Mutating a nanobody against a plant Rossmann-fold protein

The target is an NAD(P)-binding Rossmann-fold superfamily protein from asterids, possibly one domain of it: MNSKEQDPLSSSPSSRWWSKNTVAIVTGANKGIGFSLVRRFAELGLTVILTARDSARGLKAVDALMAQGLHVHFFRLDVSDPSSIQSFVSWFKERFGALDILVSSSTHEK

The starting nanobody, numbered sequentially rather than by an antibody scheme: DVQLVESGGGLVQPGGSLRLSCAASGRTISIDTMGWFRQAPGKEREFVVAIGYNGRTHDAVSLEGRFTISRDNAKNTVYLQINSLRPEDTAVYYCASIENWLPFYEPRESDVDYWGQGTLVTVSS

Folding the sequences together gives this model.
């Protein structure tokens, strides 16, 4: 048991309330700033969903994190496609319920 | 135009073994999580076993490890080996393709992107 799991006070507003049960979704996360945020959230123990519009690139990013001992979920998501968004939202609500953190990175990263 | 075609079903005796195949076309399955579900008469379809793009497997807890999934990416095919068959294993077995990667959660029907037509396994009582 880790007594630090319930520490609401941290050095930044976004990390002061986080825990193992915190769910973070990062869009466009197979490279660049999005990938760096996924890695950092995973290092902090959050449940992270790495998303990318291309599954092969997204899973390559998942493999890179796994090589560092970090495990994240992957879901294909194209934020420019309303049907892709609807499918993701429907799946997420059924599977996870509430969202804690959403980060959208630049689309030209693709 | 993605198709998953199961084969290998049939009538078997209790204690026997059977191997099912699922040949995929219209999509390279090497980057998917591939799985097997089954539906017994009068019951909801239930998860059996899955294998991730990286070879990691996940078995349904209730099935006691009697079901083994494997994948041959060169043939774009997955297999289900069923050992120590019991009458309660009588079901239609469905191949499933899942684009998501959820390493710590058991796959559900809602995760499945493509389904096969199913192949019937009957275990004599």
């Amino acid at each position: 048991m880790n007594s630090k799991e319930q520490d609401p006070l941290s050095s930044s507003p976004s990390s002061r309330w986080w825990s193992k049960n915190t769910v973070a979704i990062v869009t466009g996360a197979n490279k660049g700033i999005g990938f760096s945020l996924v890695r950092r959230f995973a290092e902090l123990g959050l449940t992270v969903i790495l998303t990318a519009r291309d599954s092969a690139r997204g899973l390559k990013a998942v493999d890179a994190l796994m090589a560092q001992g970090l495990h994240v979920h992957f879901f294909r998501l194209d934020v420019s496609d309303p049907s892709s968004i609807q499918s993701f939202v429907s799946w997420f609500k059924e599977r996870f319920g509430a969202l804690d953190i959403l980060v959208s990175s630049s689309t030209h990263e693709k | 135009d993605v198709q998953l075609v199961e084969s290998g079903g049939g009538l078997v005796q209790p204690g026997g073994s059977l191997r099912l195949s699922c040949a995929a076309s219209g999509r390279t399955i090497s980057i998917d999580t591939m799985g097997w579900f089954r539906q017994a008469p009068g019951k909801e379809r239930e998860f059996v076993v899955a294998i991730g793009y990286n070879g990691r497997t996940h078995d349904a807890v209730s099935l006691e490890g009697r079901f083994t999934i494997s994948r041959d990416n060169a043939k774009n095919t997955v297999y289900l080996q069923i050992n120590s068959l019991r009458p309660e294993d009588t079901a239609v077995y469905y191949c499933a393709s899942i684009e998501n990667w959820l390493p710590f959660y058991e796959p559900r029907e809602s995760d499945v992107d493509y389904w096969g037509q199913g192949t019937l396994v009957t275990v004599s009582s």

All structures and effects described here are predictions from a structural model, plausible but untested by experiment.

Q: What does E106->P do in the nanobody's CDR3 loop?

A: Computed binding falls sharply, so the mutation is dropped. E106 hydrogen bonds to target R95 through its backbone, while the mutant cannot be placed reliably on the target. Proline restricts the backbone, which may not suit the loop in this sequence.

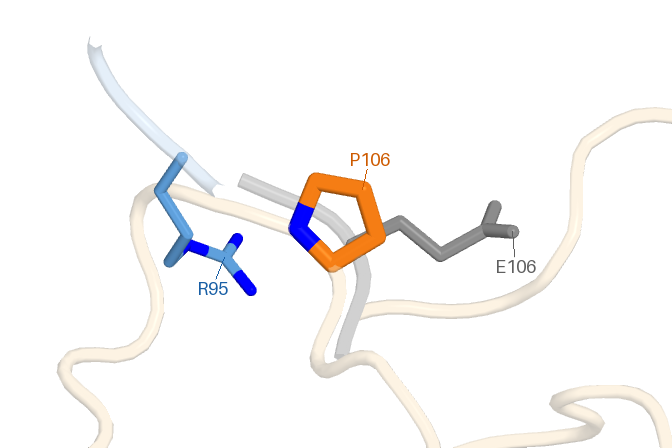
E106->P near target R95, with the old side chain in gray, the new one in orange and target residues in blue. Here and below, any dashes link polar atoms that lie close in one sampled model; the text counts only contacts that most of the models share.

Q: How about Y53->R + P103->K + Y105->H + S110->M?

A: This is a large predicted loss. In CDR2, Y53 lies against target L59 and hydrogen bonds to D63. In CDR3, P103 touches target V72 and H73, Y105 meets H73, R95 and F96, and S110 hydrogen bonds to E94. No dependable complex emerges, and the blame cannot be divided.

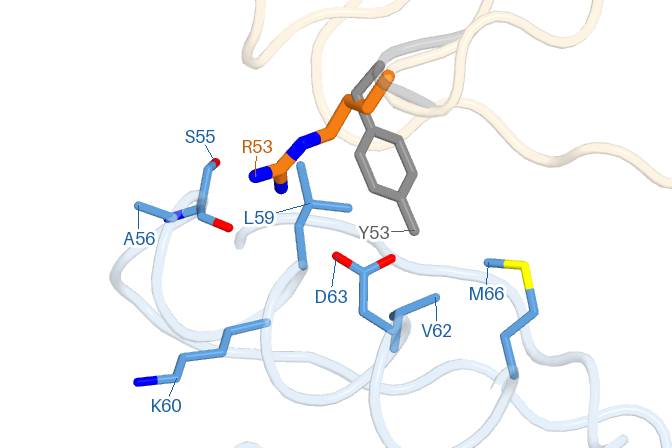
Y53->R laid onto the earlier design's pose, near target L59, D63 and M66.

Q: What happens with Y53->R + F104->Y?

A: The pair is expected to hurt badly, and its binding position is uncertain. Arginine could in principle pair with target D63, but gives up the ring lying against L59. Tyrosine adds a hydroxyl where F104 meets target H71 and H73. Either could be responsible.

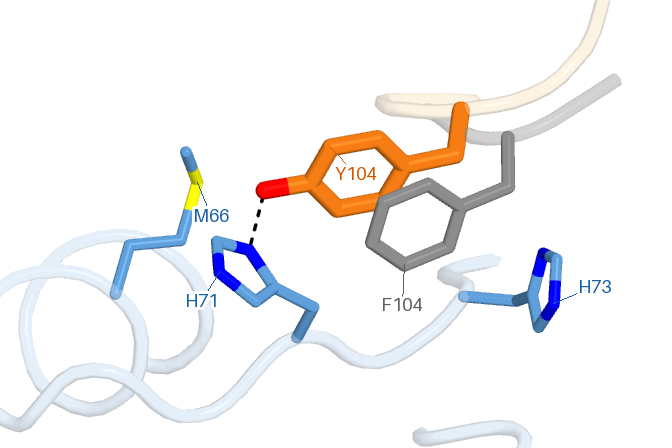
F104->Y with target M66, H71 and H73.

Q: And N100->L + R108->D, both in CDR3?

A: The predicted effect is strongly negative. N100 rests on target F75, and R108 lies along target R95 despite their shared positive charge. A greasy leucine and a negative aspartate look like sensible partners for those residues, yet the model finds no convincing pose, and the old contacts do not explain why.

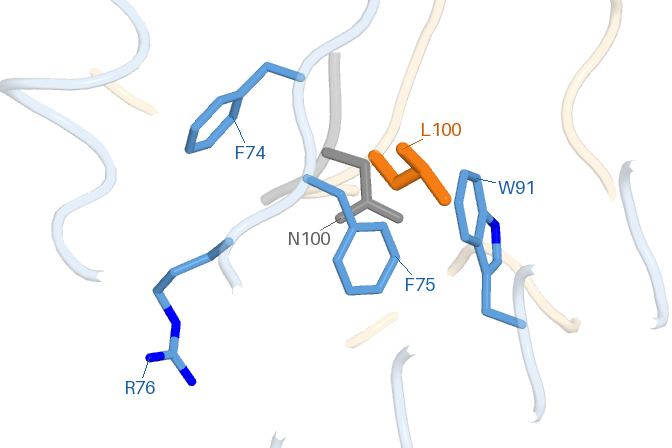
N100->L laid onto the earlier design's pose, near target F74, F75, R76 and W91.

Q: What is the effect of Y105->Q alone?

A: It is expected to reduce affinity greatly. The tyrosine sits among target H73, R95 and F96, between a strand and a helix, and with glutamine the complex is no longer well defined. This spot probably wants more nonpolar surface than an amide offers.

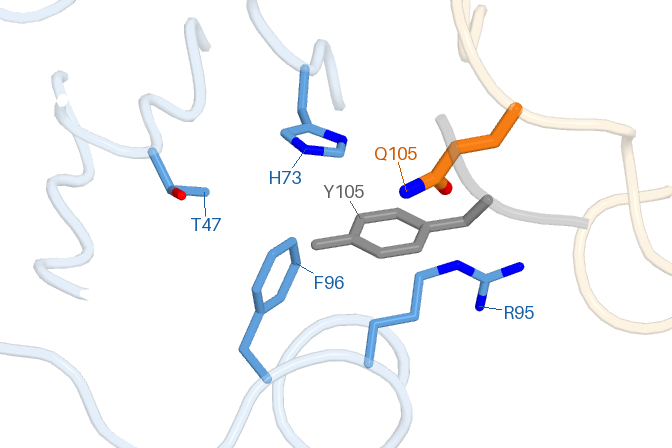
Y105->Q among target T47, H73, R95 and F96.

Q: How does E99->L + L102->M fare?

A: Computed binding goes far down, with no trustworthy pose. Leucine cannot make the salt bridge that E99 forms with target R76, and methionine puts a more flexible chain where L102 touches target H73 and W91. The lost charge pair is a plausible cause, though it is not isolated.

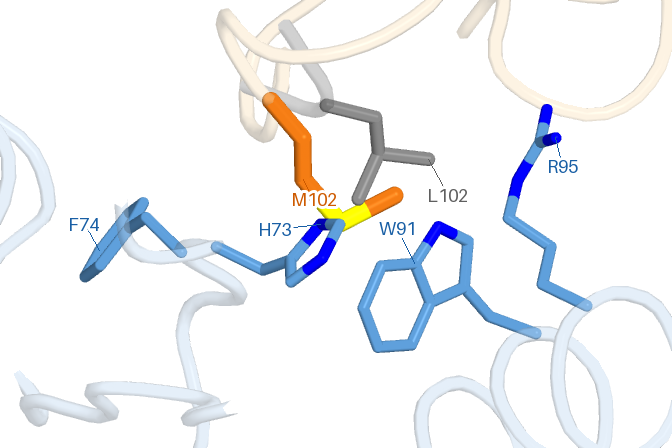
L102->M near target H73, F74, W91 and R95.

Q: What about F104->T + R108->Q?

A: The result is a large predicted loss, and the starting sequence remains the best design so far. Threonine has little to replace the F104 ring against target H71 and H73, while glutamine shortens the side chain beside target R95. The new contacts are too uncertain to read.

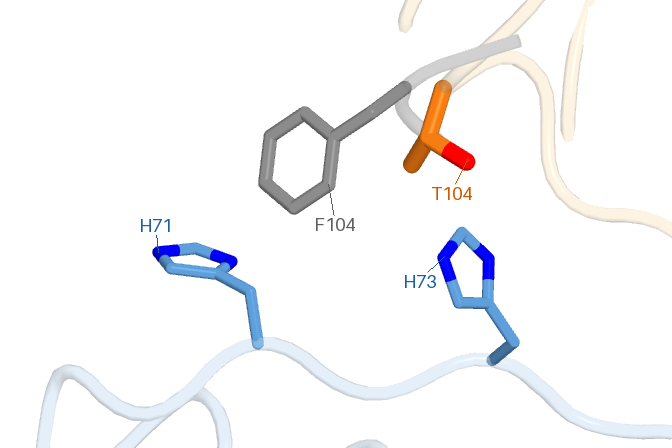
F104->T laid onto the earlier design's pose, beside target H71 and H73.

Q: What comes of I31->L + Y53->H + N100->H + Y105->L?

A: This set is expected to help, and it becomes the best design so far. In CDR1, I31 only grazes target S55, A56 and L59, whereas L31 settles against them. H53 keeps the contact with target L59 and the hydrogen bond to D63, H100 stays on F75, and L105 still meets H73, R95 and F96. Nearby, the binder's D111 adds packing against R95, and S110 trades its hydrogen bond to E94 for simple contact.

The closer fit at 31 may contribute, but no single mutation can take the credit. Position 105 evidently can do without a ring in this sequence.

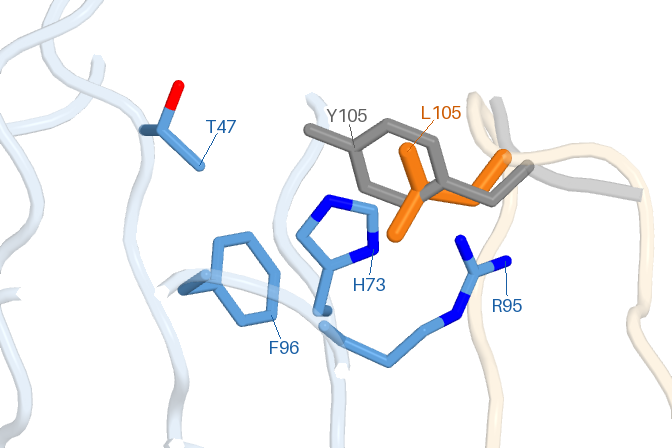
Y105->L among target T47, H73, R95 and F96.

Q: From there, what does L31->G + H53->R do?

A: Computed binding drops steeply and the pose becomes unreliable. Glycine removes the side chain covering target S55, A56 and L59, and arginine replaces the ring beside L59 and D63. Arginine at 53 has now appeared in three heavy predicted losses, though never alone.

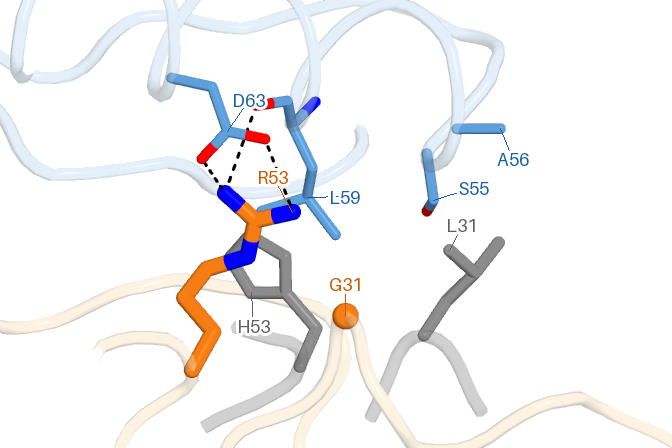
H53->R + L31->G near target S55, A56, L59 and D63.

Q: What does R108->L do by itself?

A: Predicted binding is about the same, and the mutation is not kept. Leucine still touches target R95 and removes the meeting of like charges. Elsewhere, the binder's H100 reaches target W91, P103 and F104 reach M66, and P103 leaves V72. The repulsion may have cost little to begin with.

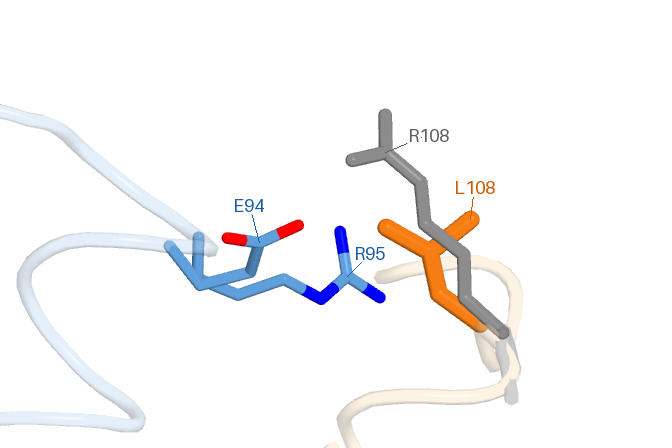
R108->L beside target E94 and R95.

Q: How about L31->A + N54->Y + F104->R + R108->Y?

A: Together they are expected to hurt severely. Alanine shrinks the contact with the target helix at S55, A56 and L59, and tyrosine adds bulk where N54 only brushes D63 and M66. The binder also swaps its ring at target H71 and H73 for a charge, and its charge beside R95 for a ring. Without a credible pose, these effects cannot be separated.

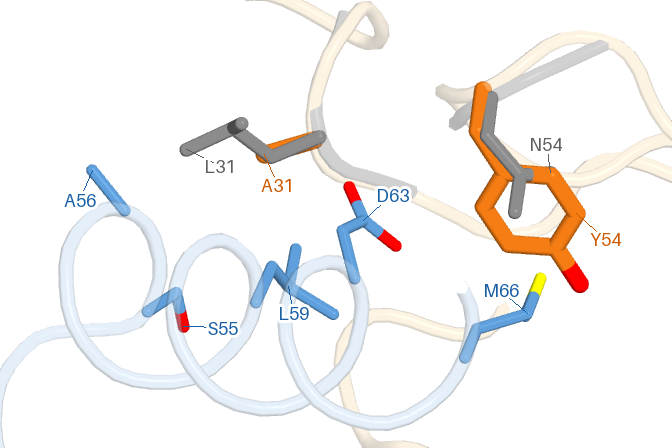
N54->Y + L31->A laid onto the earlier design's pose, near target S55, A56, L59, D63 and M66.

Q: What happens with W101->Y in CDR3?

A: It is expected to enhance affinity and is carried forward. Tryptophan touches target L59 and forms a backbone-to-backbone hydrogen bond with F74. Tyrosine keeps both and also reaches V62 and M66. The binder's N54 gains a hydrogen bond to target D63, while P103 and F104 meet M66 and P103 leaves V72. The smaller ring probably fits better against this hydrophobic face of the helix.

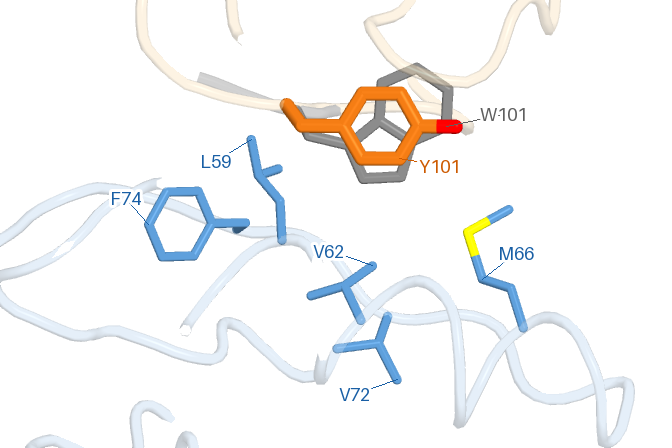
W101->Y among target L59, V62, M66, V72 and F74.

Q: What about L102->F + E106->P?

A: Computed binding goes up, making this the best design so far. L102 touches target H73 and W91, while F102 lies against F75 and W91, an aromatic ring with aromatic neighbors. P106 retains the backbone hydrogen bond to target R95. The binder's H100 now also contacts target R76 and hydrogen bonds to its backbone.

E106->P alone was a large predicted loss in the starting sequence, so its effect seems to depend on its surroundings. Whether it helps here or is merely tolerated is unknown.

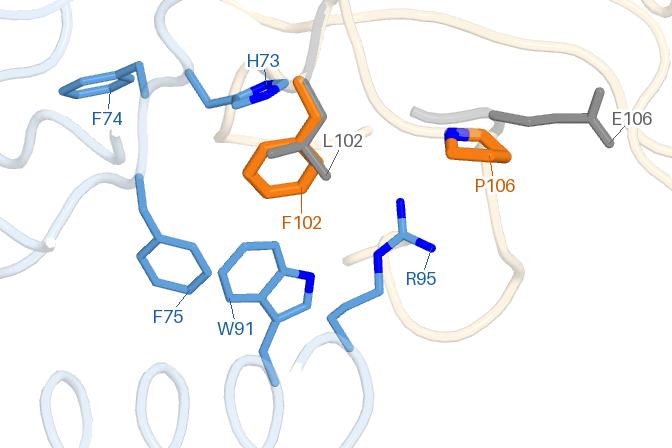
L102->F + E106->P near target H73, F74, F75, W91 and R95.

Q: What does R108->L do in this sequence?

A: The predicted effect is negative, so arginine stays. Leucine again touches target R95, but the binder's H100 loses its contact and hydrogen bond with R76. Those were absent when the same mutation was neutral, suggesting an indirect cost through the shape of the loop.

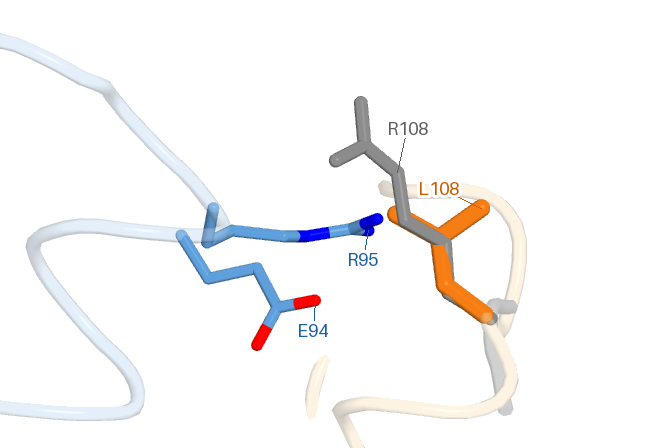
R108->L next to target E94 and R95.

Q: How does E99->R + F102->L + F104->P + P106->Q fare?

A: It brings a large predicted loss and no settled pose. R99 would face target R76 with a like charge in place of a salt bridge. The binder also gives up one ring against target F75 and W91 and another against M66, H71 and H73, and moving a proline from 106 to 104 could reshape CDR3.

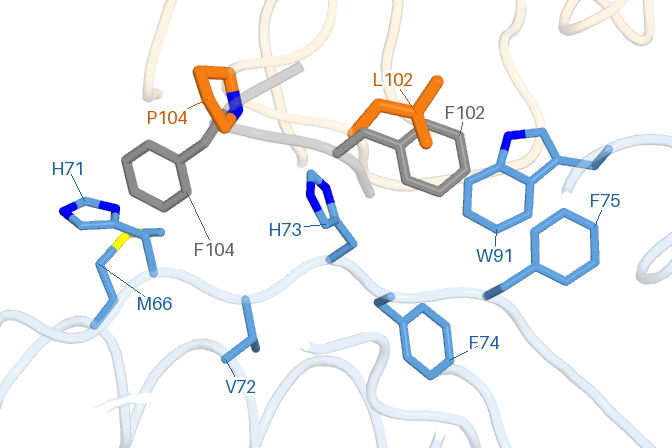
F102->L + F104->P near target M66, H71, H73, F75 and W91.

Q: And L31->I + L105->I + S110->I + D111->Y?

A: These are expected to reduce affinity sharply, leaving the complex poorly defined. Isoleucine changes the branching at 31, beside target L59, and at 105, beside F96. The other mutations remove polar partners: S110 again hydrogen bonds to target E94 in the best design so far, and D111 hydrogen bonds to W91 and forms a salt bridge with R95. Losing those may matter most, but that is a guess.

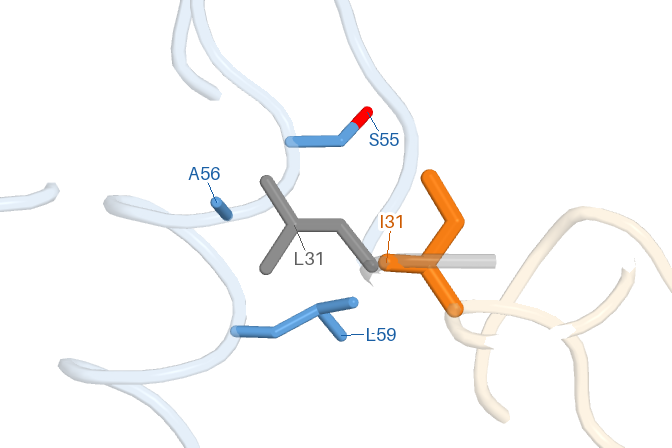
L31->I beside target S55, A56 and L59.

Q: What comes of L31->K + P103->V + L105->P + R108->K?

A: Computed binding is much lower, with no reliable placement. Lysine brings a charge toward target L59, and K108 keeps a positive charge beside R95. Shifting a proline from 103 to 105 may distort the stretch of CDR3 that covers target M66, H73, R95 and F96.

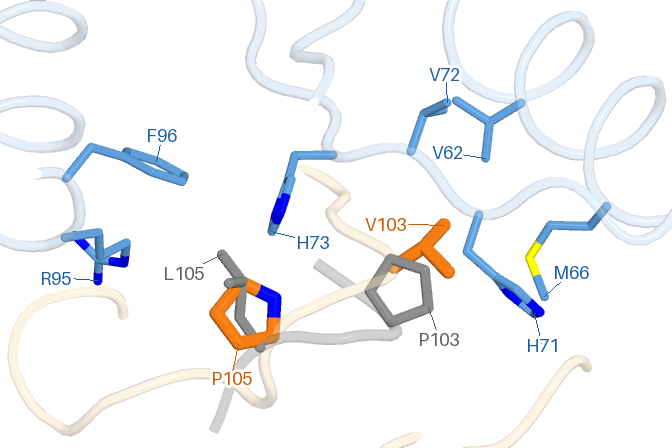
L105->P + P103->V near target M66, H71, H73, R95 and F96.

Q: What is the effect of F104->G + S110->E?

A: The pair is expected to hurt a great deal. F104 covers target M66, H71 and H73, whereas glycine makes no lasting contact. E110 still touches target E94, but sets a like charge where serine made a hydrogen bond. The binder's P103 regains target V72, yet N54 loses its hydrogen bond to D63, H100 its packing against R76, and L105 its contact with F96. Both mutations plausibly loosen the interface.

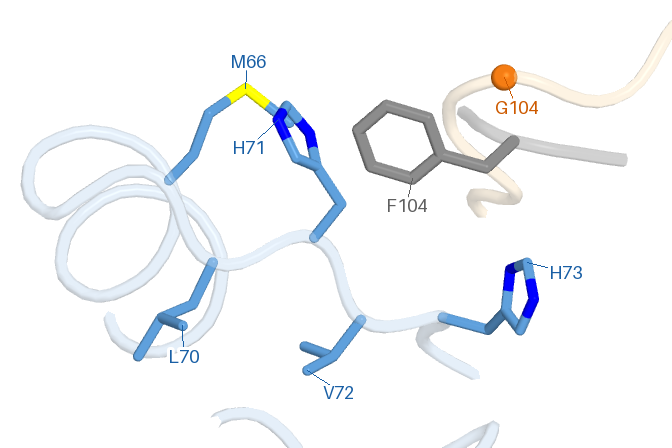
F104->G near target M66, L70, H71, V72 and H73.

Q: What does H58->Q do in CDR2?

A: Computed binding is essentially unchanged, and the mutation is not kept. Neither histidine nor glutamine stays in contact with the target, which probably explains the indifference.

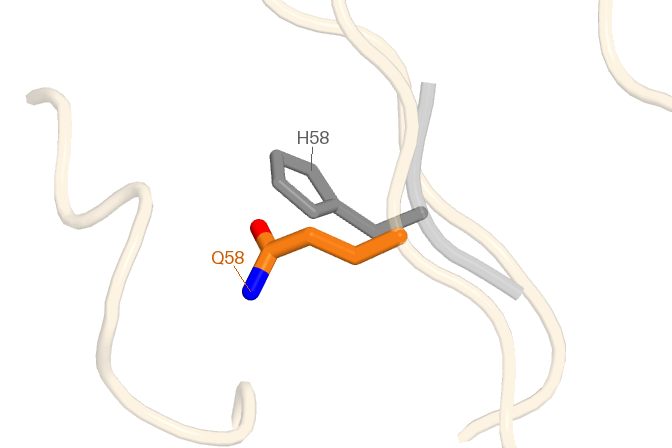
H58->Q, with no target residue close enough to be drawn.

The best design overall carries I31->L + Y53->H + N100->H + W101->Y + L102->F + Y105->L + E106->P. It is a large predicted gain over the start, with a confidently modelled interface.

Its sequence is: DVQLVESGGGLVQPGGSLRLSCAASGRTISLDTMGWFRQAPGKEREFVVAIGHNGRTHDAVSLEGRFTISRDNAKNTVYLQINSLRPEDTAVYYCASIEHYFPFLPPRESDVDYWGQGTLVTVSS

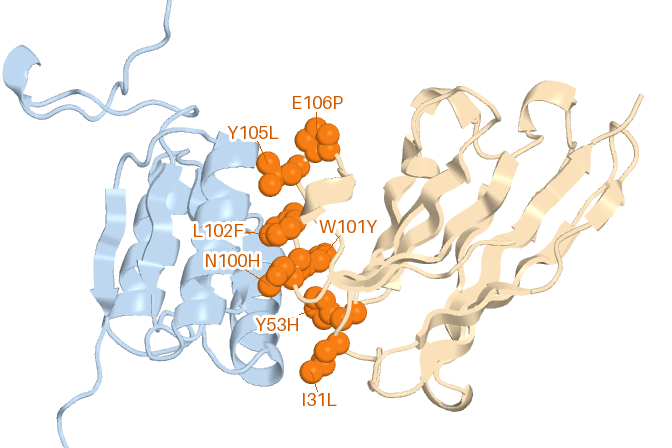
The final complex, with the target in pale blue, the binder in pale orange and side chains that differ from the start as orange spheres.

So what does this target want? Along its helix from S55 to M66, the predictions favor leucine at binder position 31, a ring that can hydrogen bond to target D63 at 53, and tyrosine over tryptophan at 101. The binder's N54 and R56 add contacts with target D63 and M66.

CDR3 carries most of the interface. The favored pattern is a backbone hydrogen bond from 101 to target F74, histidine at 100 against F75 and R76, phenylalanine at 102 against F75 and W91, and proline and phenylalanine at 103 and 104 over M66 and H73. Position 105 appears to need a sizeable, largely nonpolar side chain near target F96. Around these, the binder's E99 pairs with target R76, S110 with E94, and D111 with W91 and R95.

The predictions argue against glutamine at 105 and, less directly because other mutations came along, against arginine at 53, small residues at 31 or 104, losing the acids at 99 or 111, and an acid facing target E94. Proline at 106 is favored only in the company of the other retained mutations, and replacing R108 brings no predicted gain despite its like-charged neighbor.